Designing a Minibinder for a DUF4219 Domain-Containing Protein

The target is a DUF4219 domain-containing protein from Dendrobium nobile.

Target sequence: MASSMNLQVPHLTKENYENWSLQMKALFGSQDIWEIVEKGYVEHQEEAVLSTTQRELLKESRKKDKKTLFFIYQALDEANFEKVASASTSKQAWEILQVAYKGIDKIKNIQIQTLRAEFGALQMKEAENMEDYFTRVLTIVNQLRR

Starting binder: GYEEQKAALKRQHAAANEQARQKLEELERYVRDNPNSDPDIVQEYVRQIYGLWERRADVAEQWLAVNAAQEAAEQ

Predicted starting complex, target first:
């Protein structure tokens, strides 16, 4: 029995990159186009030197690449589209998004660890009197302002 | 007098400390529950928490000033 499926491309938000990327990989796998994203393909300036078989393979790679770009573009708002606008291949577009969102995750984790350490340093110690505590708080926060 | 001022400043500091604790817990929960959390939302949390550090320092400075004035008056 043949059935028709409407492909839903998940929308990329600042909050969902990891889940979005997994869903897109599954989509690309189901469409047999993940390899063009993962490995890319070799472009040729002079097709005349290629055999008939080589030309057919190149043509198919270009088609897969454009199909994959179409899926990626459908997932993007204007801001994310601008990030990938200079990419000429789906591999390049995918890598731009990957770098943008994985790098941001590391920065967020470092910021949170830093804030937790600073919060702990700004807590009153058990044997500390109020004058010593507030002096220490002022010293710490002034150092952070620099 | 001086003791009332110091008590009020201690309460203000404790309130800012509690607000900072709550905001940091919210940020940690947000990022834990959303691995691809929005960096603009995270940045706003960070800005608010550093604002609370500054408020705690301002209150600490005021408390120290009131305490010094009290000590001078008691001489």
């Amino acid at each position: 029995m043949a059935s028709s499926m409407n492909l839903q491309v998940p929308h990329l938000t600042k909050e969902n990159y990891e889940n979005w990327s997994l869903q897109m990989k599954a989509l690309f796998g189901s469409q047999d186009i993940w390899e063009i994203v993962e490995k890319g393909y070799v472009e040729h300036q002079e097709e005349a030197v290629l055999s008939t078989t080589q030309r057919e393979l190149l043509k198919e790679s270009r088609k897969k690449d454009k199909k994959t770009l179409f899926f990626i573009y459908q997932a993007l708002d204007e801001a994310n589209f601008e990030k990938v606008a200079s990419a000429s291949t789906s591999k390049q577009a995918w890598e731009i998004l990957q770098v943008a969102y994985k790098g941001i995750d590391k920065i967020k984790n470092i910021q949170i660890q830093t804030l937790r350490a600073e919060f702990g340093a700004l807590q009153m110690k058990e044997a500390e009197n109020m004058e010593d505590y507030f002096t220490r708080v002022l010293t710490i926060v002034n150092q952070l302002r620099r | 007098g001086y003791e009332e001022q110091k008590a009020a400043l201690k309460r203000q500091h404790a309130a800012a400390n509690e607000q900072a604790r709550q905001k940091l817990e919210e940020l940690e929960r947000y990022v834990r529950d959303n691995p691809n959390s929005d960096p603009d939302i995270v940045q706003e949390y960070v800005r608010q928490i550093y604002g609370l550090w500054e408020r705690r320092a301002d209150v600490a400075e005021q408390w120290l000033a009131v305490n010094a004035a009290q000590e001078a008056a008691e001489q």

Every structure and outcome here comes from computing and comparing predicted interfaces, and none is measured.

Problem 1. Give me a call on the binder swaps R21M+D40Y: keep, cut, or indifferent?

Solution. Cut; predicted binding worsens, so the starting binder remains the parent sequence. Met21 rests against target Phe119 as arginine did, but Tyr40 only grazes target Lys14, with which Asp40 formed a salt bridge. Losing that charge pair may contribute, though neither swap is tested alone.

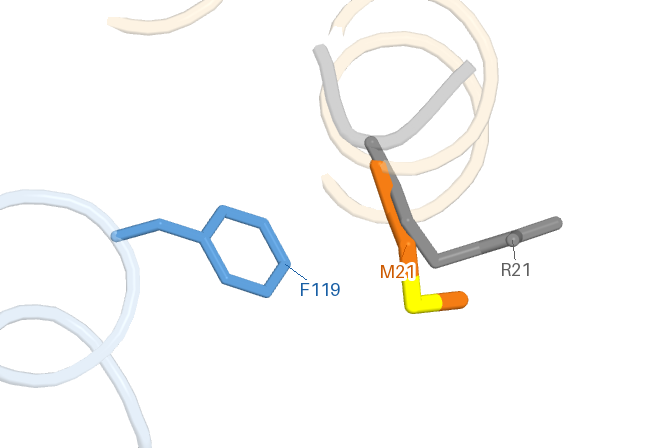
R21M beside target Phe119, with the old side chain gray, the new one orange and target residues blue. In every panel, a dashed line is a polar contact in that particular model; the discussion ignores those that don't recur across predictions.

Problem 2. True or false: Y30L+N36H+A60I would boost the binder's predicted affinity.

Solution. False; modelled affinity falls sharply. Leu30 gives up a marginal contact, and His36 loses asparagine's hydrogen bonds to the backbone of target Glu15 and Asn16. Ile60 reaches target Leu138 as well as Phe134 and Val137, but its branched bulk may crowd a spot that suits alanine.

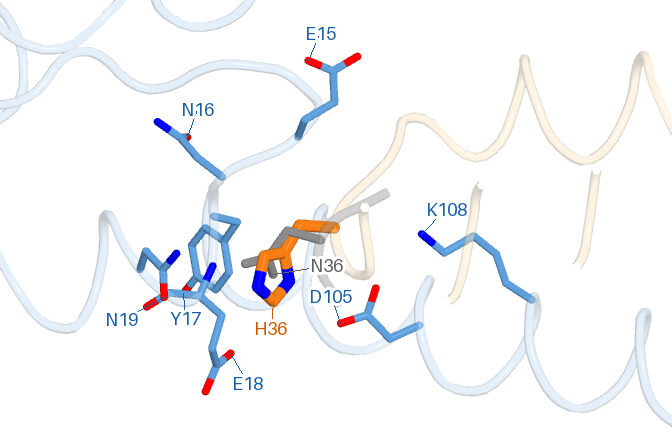
N36H with target Glu15, Asn16, Tyr17 and Glu18.

Problem 3. Is E54Y+E71Q predicted to bind worse than the parent sequence?

Solution. No, they're comparable, and the parent stays. Tyr54 adds target Val141 to its contact with target Arg145, while Gln71 removes a negative charge near target Glu131. Lost packing elsewhere, including binder Trp53 against target Val141, may offset these changes.

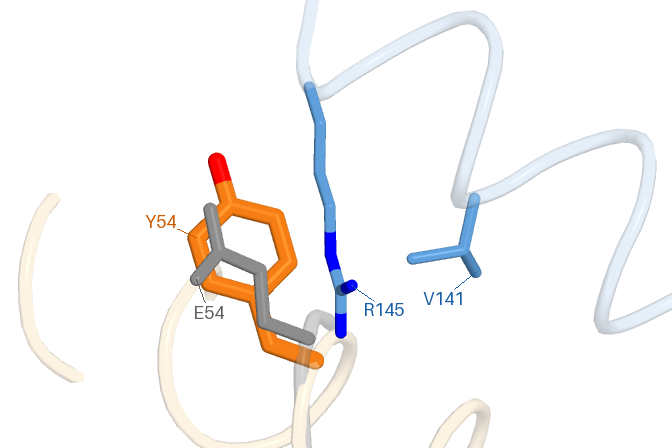
E54Y with target Val141 and Arg145.

Problem 4. Make a call on K10E+N36F+A57G: keep, cut, or indifferent?

Solution. Keep; predicted binding improves, and this becomes the parent sequence. Glu10 retains target Met130 and adds target Phe134. Phe36 loses asparagine's hydrogen bonds and leans only on target Glu18, while Gly57 all but lets go of target Val141. These contacts, mostly losses, don't explain the gain.

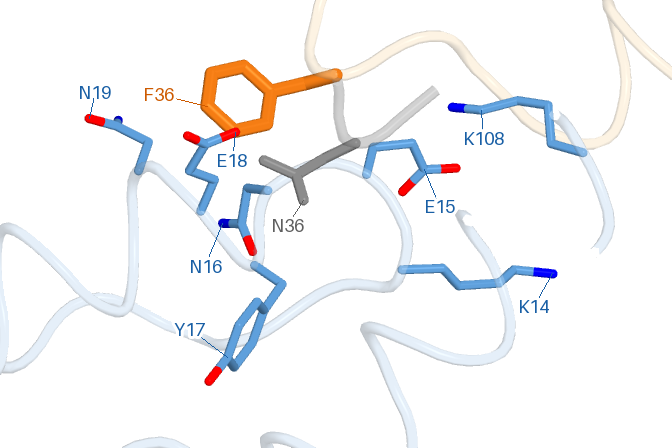
N36F with the target stretch from Lys14 to Asn19.

Problem 5. True or false: N17H+W53E+A60Y would raise predicted affinity.

Solution. False; the prediction is far worse and yields no reliable complex. In the parent, Asn17 hydrogen-bonds to target Gln123, and Trp53 lies against target Glu118, Phe119 and Leu122. Glu53 would replace that ring with an acid beside another acid, and Tyr60 may be too large for alanine's place.

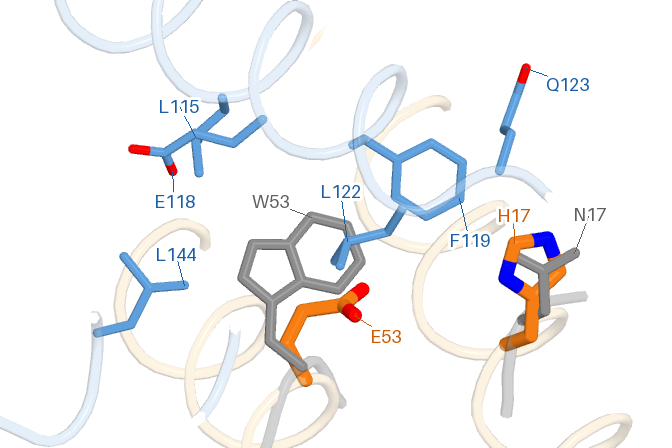
W53E+N17H with target Glu118, Phe119, Leu122 and Gln123.

Problem 6. Is E10R+A20L+V46G a weaker predicted binder than the parent sequence?

Solution. Yes, much weaker in the model, with no dependable placement. The parent's Glu10 touches target Met130 and Phe134, its Ala20 meets target Phe119, and its Val46 meets target Leu115. Leucine may overfill position 20, while glycine removes a nonpolar side chain and could loosen the binder's second helix.

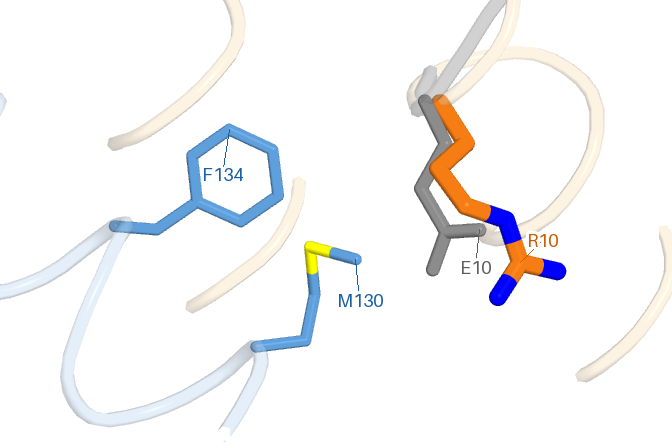
E10R, overlaid on the parent's pose, with target Met130 and Phe134.

Problem 7. Keep, cut, or indifferent: what is your call on R21V+I49L?

Solution. Cut; computed binding worsens. Val21 still meets target Phe119, and Leu49 still meets target Leu115. However, binder Leu24 and Val46 both lose touch with that leucine, suggesting that a change in side-chain shape can unsettle neighboring contacts.

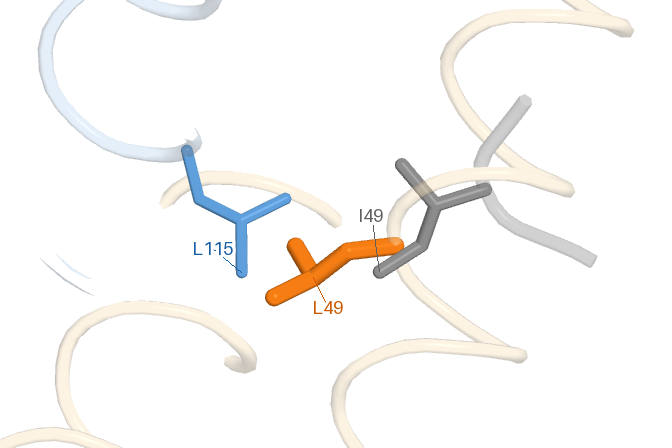
I49L with target Leu115.

Problem 8. True or false: W53Y+E54F would boost modelled affinity.

Solution. True; predicted affinity goes up, and both swaps join the parent sequence. Tyr53 trades tryptophan's hydrogen bond with target Glu118 for bonds to the backbone of target Leu115 and Phe119, and also reaches target Leu144. Phe54 gives up a salt bridge with target Arg145 but still lies against it, bonds to it through the binder backbone and adds target Leu144. Covering that nonpolar leucine plausibly helps, though the credit belongs to the pair.

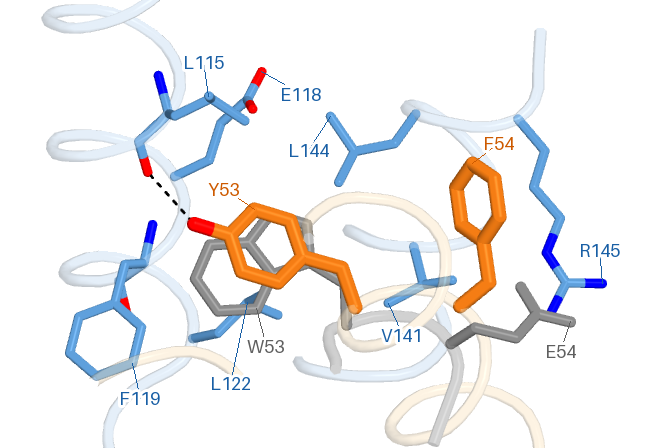
W53Y+E54F with target Leu115, Glu118, Phe119, Leu144 and Arg145.

Problem 9. Is Q43L+A60Y+W63I expected to bind worse than the parent sequence?

Solution. Yes, far worse, and its position on the target is uncertain. Leu43 cannot reproduce glutamine's hydrogen bond to target Gln111, and Ile63 lacks the broad ring that covered target Met130, Glu131 and Phe134. A bulky residue at binder position 60 is again a suspect.

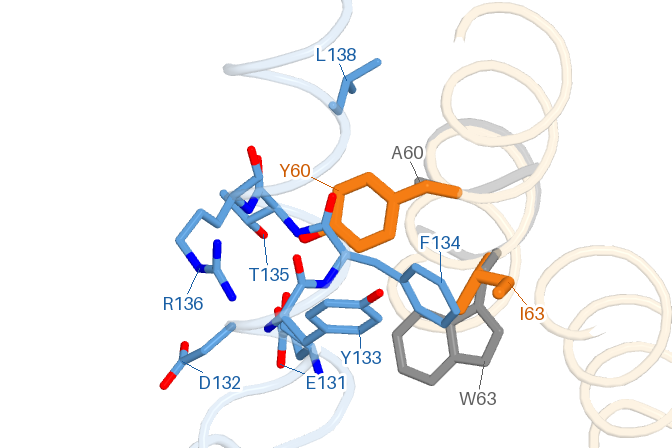
A60Y+W63I, overlaid on the parent's pose, with target Glu131, Phe134 and Leu138.

Problem 10. Give me a call on E10M+R56E: keep, cut, or indifferent?

Solution. Indifferent; predicted binding is flat, so the parent stays. Met10 preserves the contacts with target Met130 and Phe134. Glu56 loses arginine's hydrogen bonds to target Tyr133 and the backbone of target Leu122. Either those bonds add little or methionine compensates.

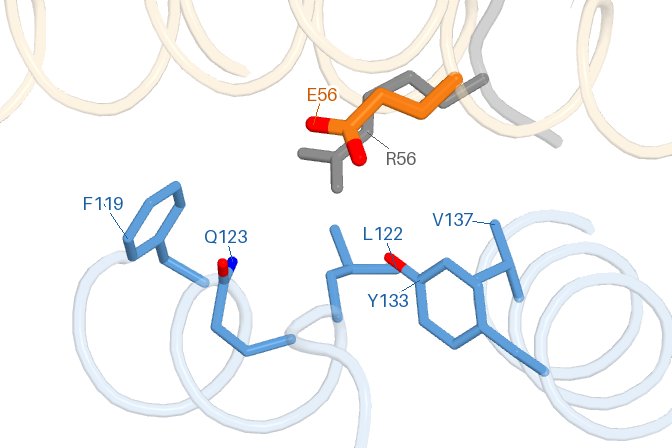
R56E with target Leu122, Tyr133 and Val137.

Problem 11. True or false: E10I+V42Q would increase predicted affinity.

Solution. False; computed affinity stays level, and neither swap is kept. Ile10 touches the same target residues as glutamate. Gln42 stays against target Lys108 and adds hydrogen bonds to its backbone and to target Gln111. Such bonds may only repay the cost of taking polar groups out of water.

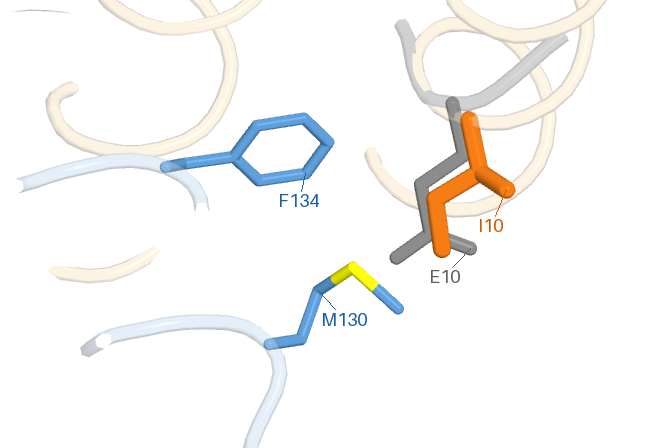
E10I with target Met130 and Phe134.

Problem 12. Is H13N+F36N+Y53F predicted to bind worse than the parent sequence?

Solution. No, they're comparable, and the parent stands. Asn13 keeps histidine's hydrogen bond to target Tyr133 but packs less widely. Asn36 bonds to the backbone of target Asn16, Tyr17 and Glu18, a stretch phenylalanine hardly reached. Phe53 loses tyrosine's hydrogen bonds but stays on target Phe119 and Leu122. Gains and losses may cancel.

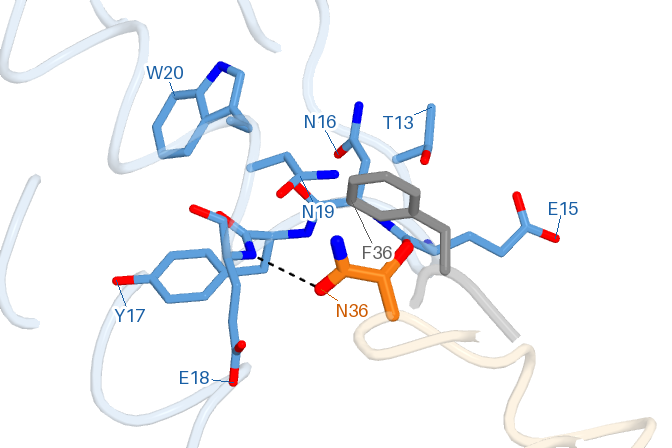
F36N with target Glu15, Asn16, Tyr17 and Glu18.

Problem 13. What is your call on S37K+Y53D: keep, cut, or indifferent?

Solution. Cut; predicted binding worsens greatly, and no trustworthy complex emerges. The parent's Ser37 hydrogen-bonds to target Lys108, which a lysine could repel. Asp53 removes the ring that sat against target Phe119, Leu122 and Leu144, and as in round 5, an acid seems ill suited to this greasy patch.

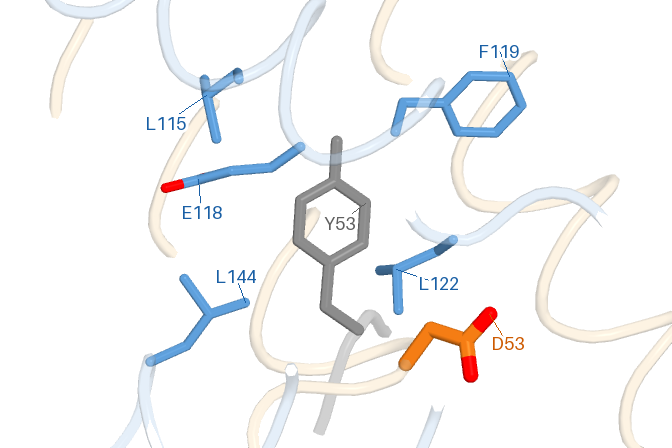
Y53D, overlaid on the parent's pose, with target Glu118, Phe119, Leu122 and Leu144.

Problem 14. True or false: H13F+F36N would lift computed affinity.

Solution. False; predicted affinity holds level, leaving the parent in place. Phe13 covers target Tyr133, Phe134 and Val137 as histidine did, without the hydrogen bond. Asn36 gains bonds to the backbone of target Glu15 and Glu18, so restoring contacts from this binder loop again comes with no net benefit.

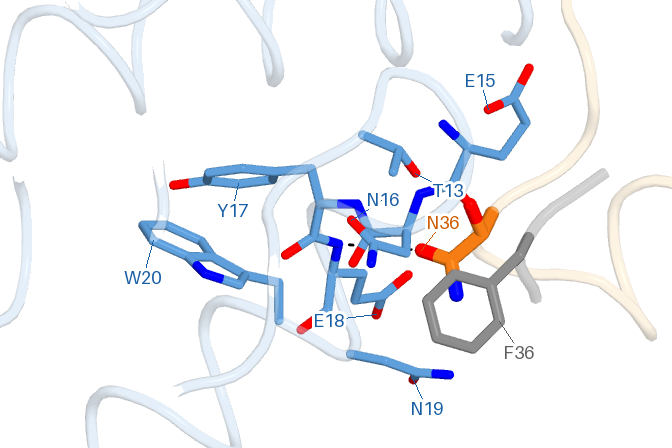
F36N with target Glu15, Asn16 and Glu18.

Problem 15. Is P39I+R56K a weaker predicted binder than the parent sequence?

Solution. No, the predictions are similar, and the parent stays. Ile39 settles against target Ile104 and Lys108, whereas proline only brushed target Lys14 and Glu15. Lys56 reproduces arginine's bonds to target Leu122 and Tyr133, as another long, positive side chain might.

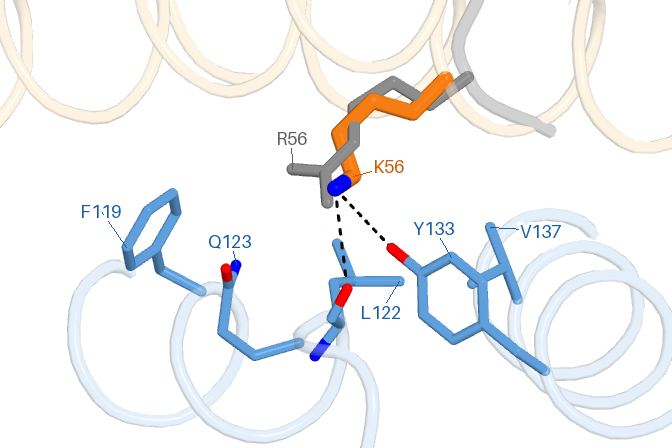
R56K with target Leu122 and Tyr133.

Problem 16. Make a call on R21K+Y53F: keep, cut, or indifferent?

Solution. Indifferent; modelled binding is flat, and neither swap carries forward. Lys21 lies against target Phe119 like arginine. Phe53 contacts target Glu118, Phe119 and Leu122 without tyrosine's hydrogen bonds, suggesting that the ring matters more than the hydroxyl.

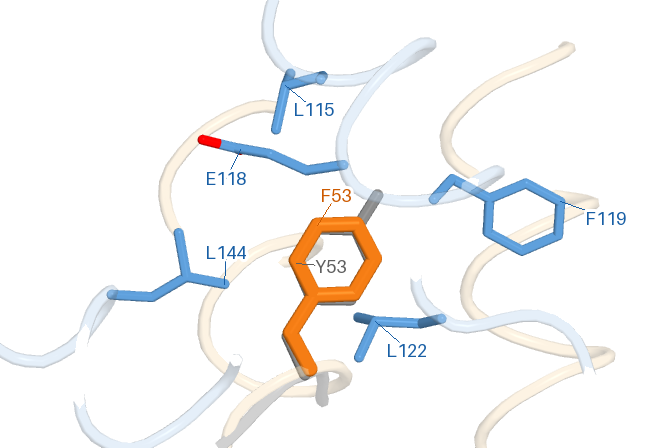
Y53F with target Glu118, Phe119 and Leu122.

Problem 17. True or false: V31R+F54D+G57M would boost predicted affinity.

Solution. False; computed affinity drops steeply. Arg31 stays on target Ile112 and adds a salt bridge to target Asp105 and a hydrogen bond to target Asn109. Asp54 pairs with target Arg145 but abandons target Leu144. Met57 presses on target Leu138 and Val141, where glycine left room. Crowding and lost aromatic packing may outweigh the new charge pairs.

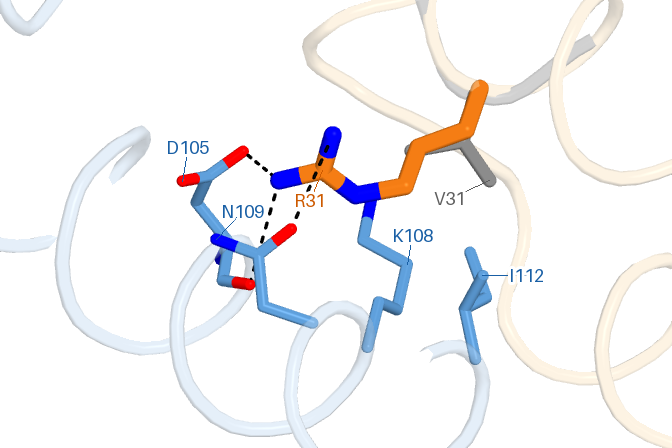
V31R, with the parent overlaid on the new pose, beside target Asp105, Asn109 and Ile112.

Problem 18. Is N17P+F36L+F54I expected to bind worse than the parent sequence?

Solution. Yes, predicted binding is worse. Pro17 loses asparagine's hydrogen bond to target Gln123 and most of its contact with target Phe119, and proline may distort the binder's first helix. Leu36 makes no lasting contact where phenylalanine made little, and Ile54 exchanges target Leu144 for Val141.

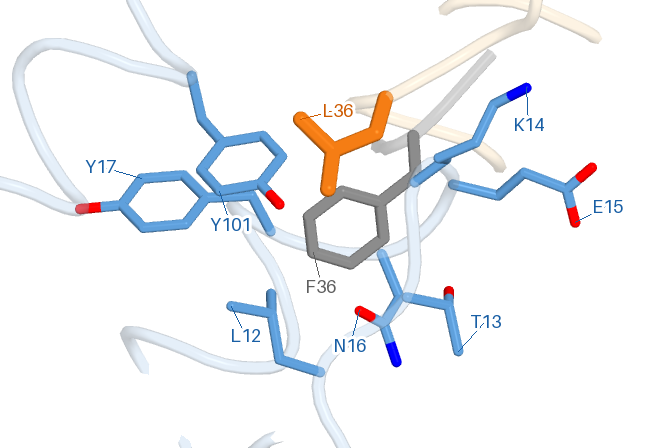
F36L, with the parent overlaid on the new pose, beside target Glu15, Asn16 and Tyr17.

Problem 19. Give me a call on E10R+A20R+E28M: keep, cut, or indifferent?

Solution. Cut; predicted binding is far worse, and the binder cannot be placed with confidence. Met28 cannot form glutamate's salt bridge with target Arg116, and Arg20 may crowd target Phe119. Arg10 replaces the glutamate beside target Met130 and Phe134, but as in round 6, it arrives with a larger residue 20, so its own effect is unknown.

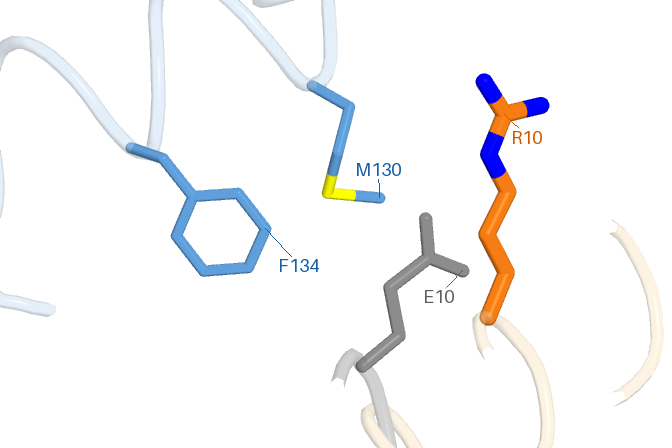
E10R, overlaid on the parent's pose, with target Met130 and Phe134.

The best predicted design comes from round 8 and carries K10E+N36F+W53Y+E54F+A57G. It outranks the starting binder, and its interface is modelled with confidence.

Final binder: GYEEQKAALERQHAAANEQARQKLEELERYVRDNPFSDPDIVQEYVRQIYGLYFRRGDVAEQWLAVNAAQEAAEQ

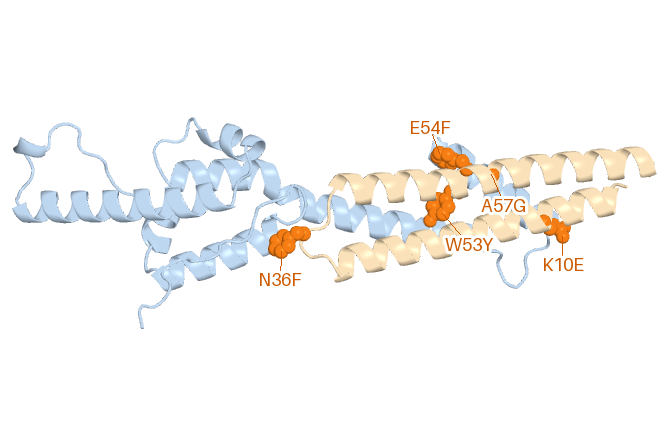
The whole final complex, with the target pale blue, the binder pale orange and side chains that differ from the start as orange spheres.

The predictions favor a binder whose helices cover the target's nonpolar surface at Leu115, Phe119, Leu122, Phe134 and Leu144. Since every round combines swaps, preferences at single positions are inferences. On the binder, they point to aromatic rings at 53 and 54, small residues at 20, 57 and 60, and a long, positive side chain at 21. They also support keeping the packing of binder Leu24, Val46, Ile49 and Trp63, along with the polar links from binder Asn17 to target Gln123 and from binder Glu28 to target Arg116.

Binder positions 10, 13 and 56 appear to accept varied side chains, and extra hydrogen bonds from 36 or 42 bring no evident gain. The predictions argue against an acid at 53, bulk at the small positions, and proline within the first helix.